The surface covered by the binder, a nanobody, was a stretch of strands and adjoining loops on a DUF6504 domain-containing protein from unclassified Austwickia, where small hydrophobic side chains lay among polar and charged ones. The structures and binding effects described here, however plausible, were computed and not measured.

Target sequence, possibly a single domain: MRCMNEPIAVVLDEDVPVAFTWRGRSYVVREVLDHWRERRAWWRTALEAGDLVAEDLEERVWRVAASPGRALATGVYDLGRSRAWRLVRIAD

Starting nanobody: EVQLVESGGGLVQAGGSLRLSCVASGIDFDLDYMAWYRQPPGNERDWVATIIRDKPYYADSVKGRFTVSRDNAKNTLYLQMNSLEPEDTATYYCWDWDYTIWGQGTLVTVSS

Here is the predicted structure of the unmutated complex.
Amino acid sequence: MRCMNEPIAVVLDEDVPVAFTWRGRSYVVREVLDHWRERRAWWRTALEAGDLVAEDLEERVWRVAASPGRALATGVYDLGRSRAWRLVRIAD
Amino acid sequence: EVQLVESGGGLVQAGGSLRLSCVASGIDFDLDYMAWYRQPPGNERDWVATIIRDKPYYADSVKGRFTVSRDNAKNTLYLQMNSLEPEDTATYYCWDWDYTIWGQGTLVTVSS
């Protein structure tokens, strides 16, 4: 898994990711593999924001199998949400 | 060969409306995942709206103003854009996941 911290736009169907856009490319979720909560590095967030609430310290993470096209290879992506969606990790 | 061709762009006053069309040719119009993107001048391509079969989804910046829909009899995907703002100025692209193709784009200019 390669760590990332890049913004994404996520398409949700009843709170479940079904697609996302990363770096101007659209990815369709073929399968949701897992989801869980992670704690962010709260000390870094506190230093940067000044106005913290508990929700800012946690991300809901979705591990998805997704591809940028029907005939293209499927990758594994961890999509994290706190105040906004981010691409957290990529696997091959 | 499958092609996507956008049309309906142009110059419009702020507060105005436009309807963009994306005509798919070379296949039956049974594309499961289609989307609209836009590229503002000098910027990267941004997601606008997605339709998965008949269920639409929108970026926050366009919710309540834009409507995506499709007409399978005409092999056409639509984007109805209302309450246009200068920030909506961009080239609008139609995209398809099933064939992994982009259209050529149609320019929308919103003046104040």
């Amino acid at each position: 898994m390669r760590c990332m911290n890049e913004p994404i736009a996520v398409v949700l169907d009843e709170d479940v990711p079904v697609a996302f856009t990363w770096r101007g490319r659209s990815y369709v979720v073929r399968e949701v593999l897992d989801h869980w909560r992670e704690r962010r590095a709260w000390w870094r967030t506190a230093l940067e924001a000044g106005d913290l609430v508990a929700e800012d310290l946690e991300e809901r993470v979705w591990r998805v199998a997704a591809s940028p096209g029907r005939a293209l290879a499927t990758g594994v992506y961890d999509l994290g949400r706190s105040r906004a969606w981010r691409l957290v990790r990529i696997a091959d | 060969e499958v092609q996507l061709v956008e049309s309906g762009g142009g110059l419009v006053q702020a507060g105005g409306s436009l309807r963009l069309s994306c005509v798919a040719s070379g296949i039956d119009f049974d594309l499961d995942y289609m989307a609209w993107y836009r590229q503002p001048p000098g910027n990267e391509r941004d997601w606008v709206a997605t339709i998965i079969r008949d269920k639409p989804y929108y970026a926050d910046s366009v919710k309540g103003r834009f409507t995506v829909s499709r007409d399978n009899a005409k092999n056409t995907l639509y984007l109805q854009m209302n309450s246009l703002e200068p920030e909506d100025t961009a080239t609008y692209y139609c995209w398809d996941w099933d064939y992994t193709i982009w259209g050529q784009g149609t320019l929308v200019t919103v003046s104040s």

Residues were numbered sequentially along each chain, not by an antibody scheme. At the start, the binder's framework residues Tyr37 and Trp47 lay against the target's strands, its CDR2 loop reached target Asp13, and CDR3 met the loop around target Arg70. Each step made one swap in the best design so far, called the baseline, and was judged against it.

The first step, methionine in place of Trp95 in CDR3, was predicted to be very harmful. The tryptophan had rested against target Ser26, and without it no reliable binding pose emerged. A thin, flexible chain probably could not replace the support of a broad, rigid ring.

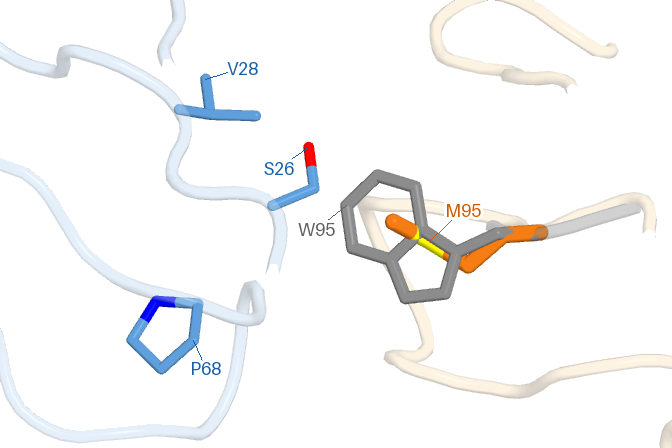
Methionine (orange) in place of Trp95 (gray), with the variant overlaid on the earlier pose and target Ser26, Val28 and Pro68 in blue. These views use one predicted model apiece and draw its polar contacts as dashes; the text goes by what most predictions agree on, which may be fewer bonds.

Arginine in place of Tyr33, in CDR1, was predicted to be harmful. The tyrosine had lain against target Val28, whereas the variant could not be placed with confidence. A positive charge was presumably a poor partner for valine, particularly on a surface already bearing arginines.

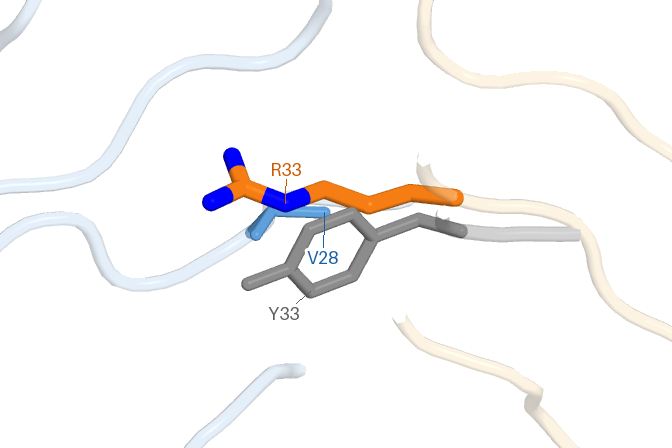
Arginine in place of Tyr33, beside target Val28.

With glutamate in place of Asp98 in CDR3, the prediction was again a harmful one. Glutamate kept the salt bridge to target Arg70 and added packing against it, while binder Thr100 gained contact with target Leu72. These contacts did not explain the loss, although the longer side chain may have fitted less comfortably.

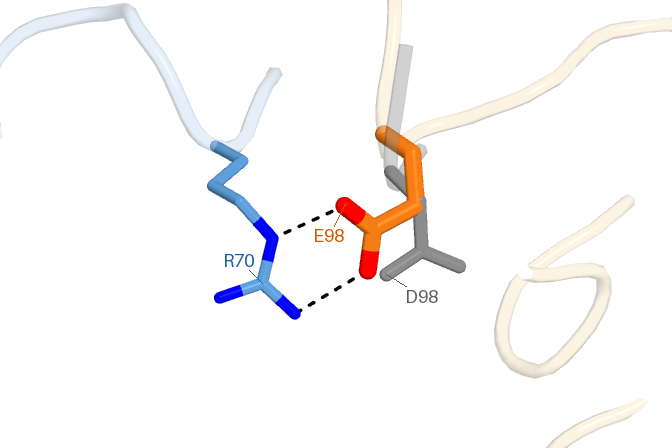
Glutamate in place of Asp98, beside target Arg70.

Tyrosine in place of Trp97, also in CDR3, was predicted to be severely harmful. This tryptophan had nestled among target Val28, Arg30, Pro68, Gly69 and Arg70, with a hydrogen bond to the backbone of Ser67 and a main-chain bond to Arg70. No dependable pose remained, suggesting that a single ring could not reproduce the reach and geometry of the indole.

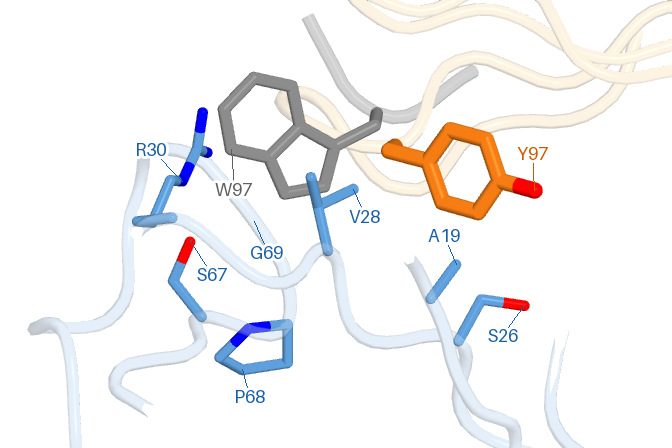
Tyrosine in place of Trp97, with target Ala19, Ser26, Val28, Arg30 and Ser67 to Gly69.

The next step put tyrosine in place of Asp98, a swap predicted to be very harmful. The aspartate had paired with target Arg70, but the variant had no well-defined placement. Since glutamate had also fared poorly while keeping the charge, added bulk was a plausible common cause.

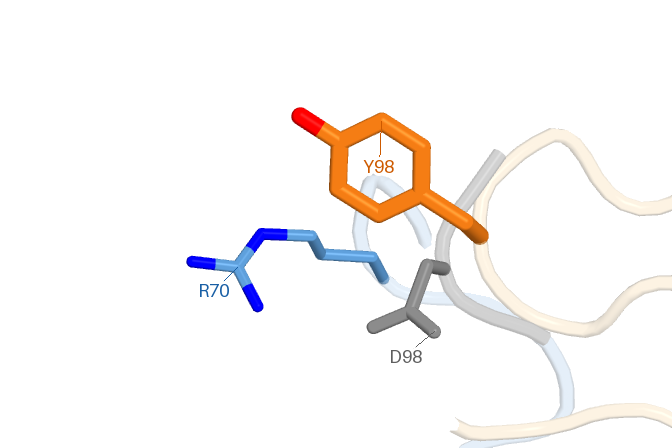
Tyrosine in place of Asp98, beside target Arg70.

For glutamine in place of Trp95, the predicted effect was strongly harmful. The ring that had leaned on target Ser26 gave way to a small polar amide, and the pose became uncertain. As with methionine, the missing aromatic surface seemed the likeliest reason.

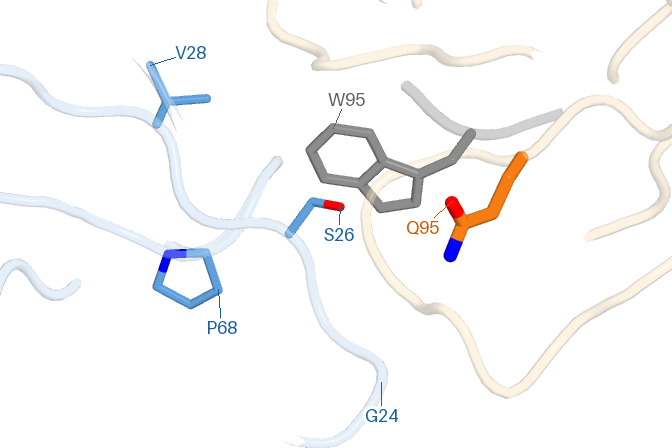
Glutamine in place of Trp95, with target Gly24, Ser26, Val28 and Pro68.

Aspartate in place of Thr100, further along CDR3, was predicted to be harmful. It traded threonine's packing against target Gly69 for a salt bridge to target Arg25. The new charge pair apparently did not make up for a close fit against the loop.

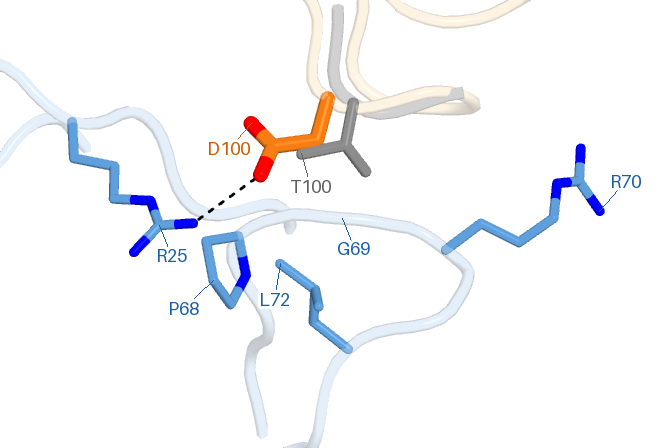
Aspartate in place of Thr100, with target Arg25, Pro68, Gly69, Arg70 and Leu72.

Isoleucine in place of Asp28, in the binder's CDR1, was predicted to be harmless, with no clear gain. Neither side chain made steady contact with the target, and elsewhere binder Trp47 lost its packing on target Ala9. The starting design remained the baseline.

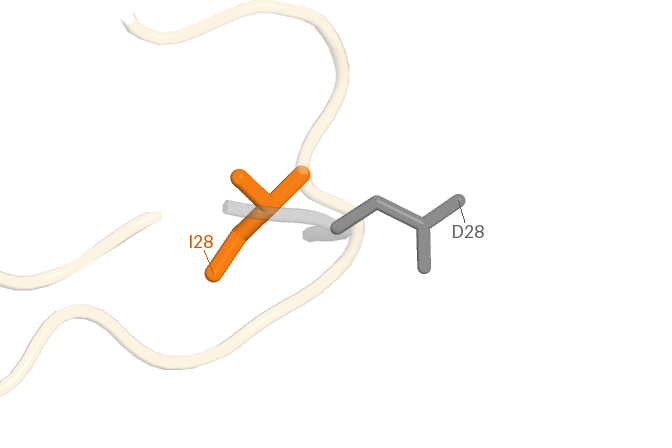
Isoleucine in place of Asp28, with the old binder overlaid on the new pose and no target residue near enough to draw.

Methionine in place of Thr50, in CDR2, came out as neutral in the prediction. Threonine had only grazed target Val11, whereas methionine settled against both Val11 and Ala19, and binder Tyr57 gained a hydrogen bond to target Asp13. However, binder Tyr37 lost its hydrogen bond to target Thr21 and its packing on Thr21 and Ser26. Gains and losses may have cancelled, and the swap was not kept.

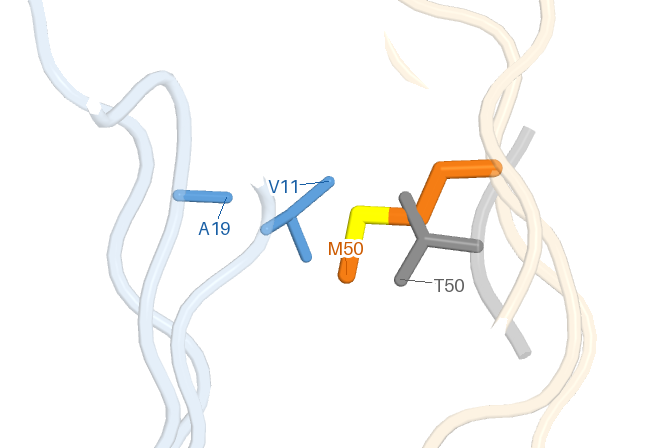
Methionine in place of Thr50, beside target Val11 and Ala19.

Isoleucine in place of Tyr57, in CDR2, was predicted to be helpful. Tyrosine had covered target Val11, Leu12 and Asp13, while isoleucine sat further back along the strand, on Ala9, Val10 and Val11, where a branched aliphatic chain plausibly matched the small hydrophobic residues. The pose shifted as well. Binder Trp47 gained packing and a main-chain hydrogen bond with target Gly24, and binder Tyr37 met target Arg25 while giving up its contact with Thr21 and its hydrogen bond to Ser26. The benefit may therefore have come partly from reseating the whole binder. This design became the baseline.

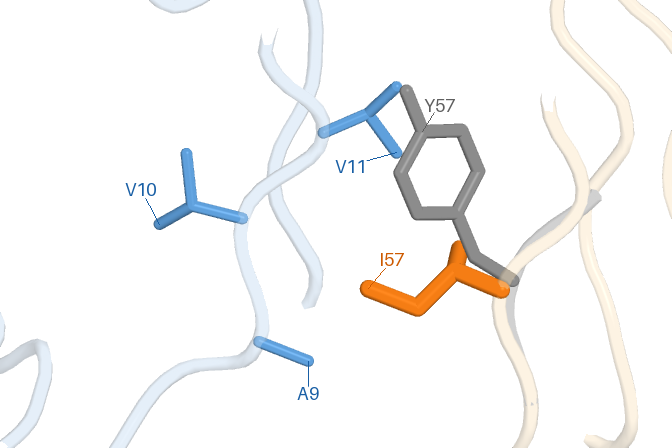
Isoleucine in place of Tyr57, with the old binder overlaid on the new pose beside target Ala9, Val10 and Val11.

On that baseline, methionine in place of Thr100 was predicted to be very harmful. In the shifted pose, threonine had packed against target Gly69, Ala71 and Leu72 and hydrogen-bonded to the backbone of Arg70 and Ala71. Methionine kept the packing but lost those bonds. Also lost were the contact of binder Tyr37 with target Arg25 and the hydrogen bonds from binder Trp47 to target Gly24 and from binder Trp95 to target Pro68. Together with the aspartate result, this suggested a need for a compact, uncharged side chain with a hydroxyl.

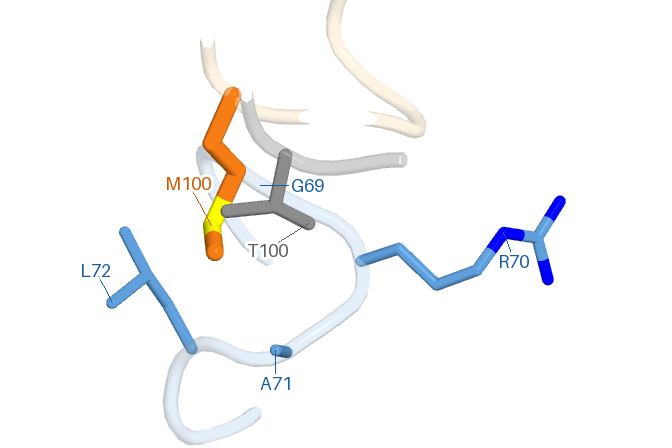
Methionine in place of Thr100, beside target Gly69, Arg70, Ala71 and Leu72.

Isoleucine in place of Asp28 was then tried in the binder carrying Ile57, where it was predicted to be helpful. Once more, neither residue touched the target consistently, so the contacts offered no explanation. An indirect effect on the shape or charge of CDR1 was possible. The swap joined the baseline.

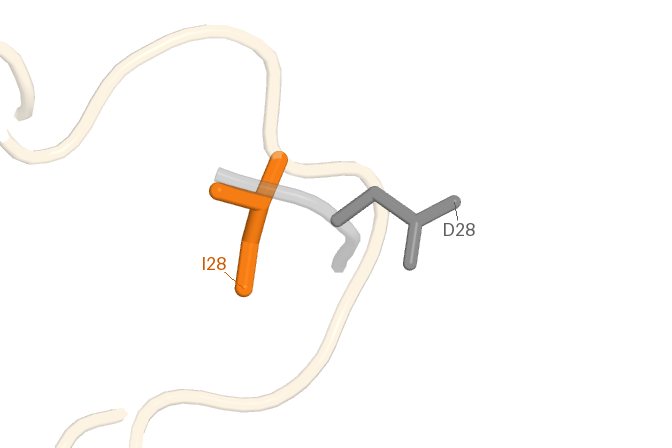
Isoleucine in place of Asp28, with no target residue close enough to be shown.

A strongly harmful effect was predicted for leucine in place of Trp95. By now the tryptophan was hydrogen-bonded to the backbone of target Pro68, a bond that leucine's side chain could not make, and the variant gave no trustworthy pose. With methionine and glutamine also faring badly, neither hydrophobicity nor a hydrogen-bond donor alone appeared sufficient.

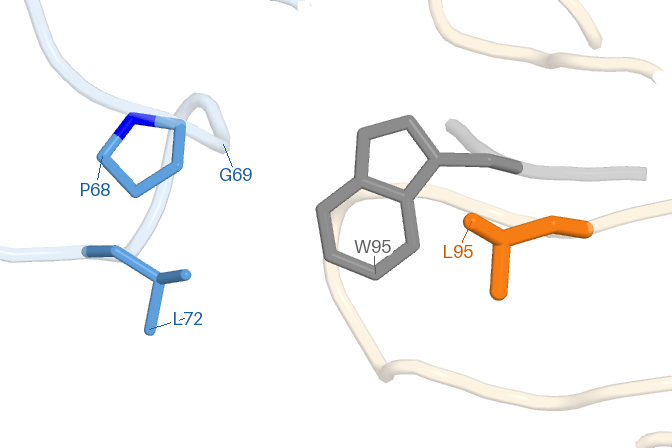
Leucine in place of Trp95, with target Pro68, Gly69 and Leu72.

Serine in place of Asp98 was predicted to be helpful. The salt bridge to target Arg70 gave way to hydrogen bonds with the same residue, from both serine's side chain and its backbone. Set beside glutamate and tyrosine, albeit on a different baseline, this suggested that small size and polarity mattered more here than negative charge. Ser98 was carried forward.

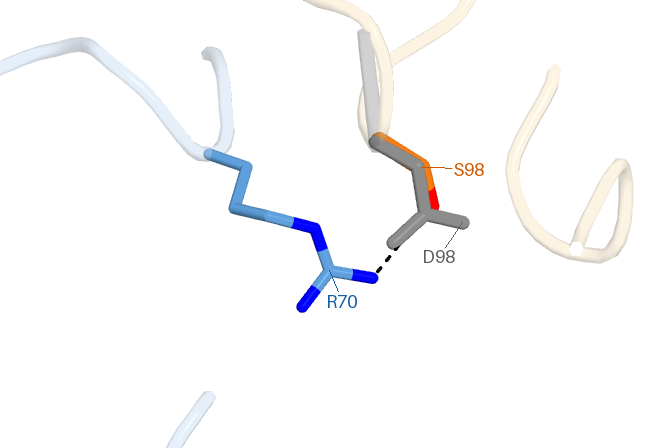
Serine in place of Asp98, beside target Arg70.

Phenylalanine in place of Trp97 was predicted to be highly harmful. The tryptophan had retained its original contacts and by then also hydrogen-bonded to the side chain of target Ser67. Phenylalanine, smaller and without a ring NH, left the placement unresolved. As with tyrosine, aromatic character alone seemed insufficient.

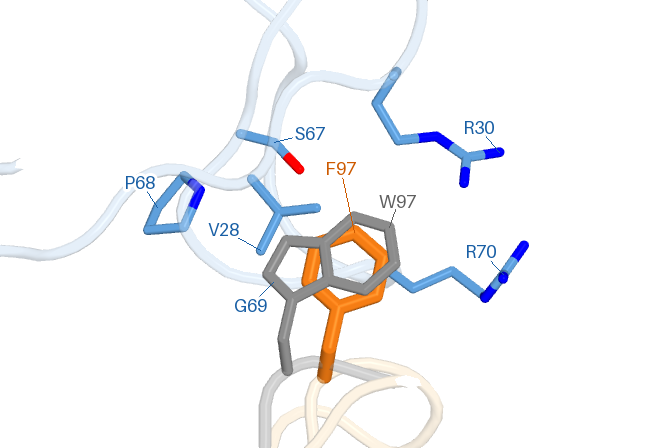
Phenylalanine in place of Trp97, with target Val28, Arg30 and Ser67 to Arg70.

With methionine in place of Trp97, the predicted outcome was severely harmful. The indole's fit between target Val28, Arg30 and the Ser67 to Arg70 segment was not replaced by any convincing pose. A flexible chain presumably supplied neither the flat surface nor the hydrogen bonding, and the baseline stood.

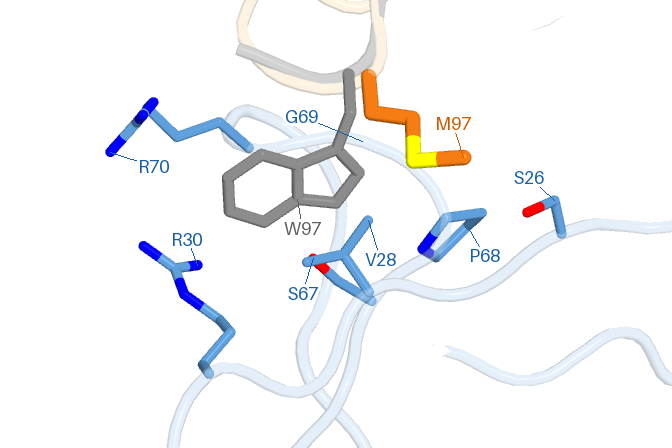
Methionine in place of Trp97, with the variant overlaid on the earlier pose beside target Ser26, Val28, Arg30 and Ser67 to Arg70.

The best design overall carried Ile28, Ile57 and Ser98. It was predicted to be far better than the start, with a confidently modelled interface.

Final nanobody: EVQLVESGGGLVQAGGSLRLSCVASGIIFDLDYMAWYRQPPGNERDWVATIIRDKPIYADSVKGRFTVSRDNAKNTLYLQMNSLEPEDTATYYCWDWSYTIWGQGTLVTVSS

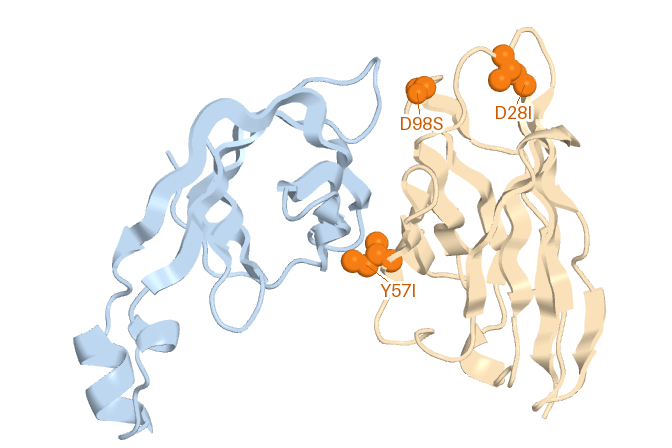
The final complex, with the target in pale blue, the binder in pale orange and the side chains that differ from the start as orange spheres.

Against this target, the predictions favored a CDR3 built around two tryptophans: Trp97, lodged between target Val28, Arg30 and the Ser67 to Arg70 segment, and Trp95, bonded to the backbone of target Pro68. Beside them, small hydroxyl-bearing residues were preferred, Ser98 at target Arg70 and Thr100 along target Gly69 to Leu72. On the strands, the predictions favored branched, hydrophobic Ile57 over target Ala9 to Val11, and tyrosine rather than arginine at binder position 33, against target Val28. Ile28 helped only once Ile57 was present, for no evident reason.

The modelled interface was completed by binder Trp47 and Ile52 packing on the target, Tyr37 and Thr50 hydrogen-bonding to target Ser26, and salt bridges from binder Asp30 to target Arg70 and from binder Arg53 to target Asp13, although most of these positions were never varied. The predictions argued against replacing either CDR3 tryptophan, enlarging the side chain at binder position 98 or 100, or trading a close fit against the target's loop for an extra salt bridge.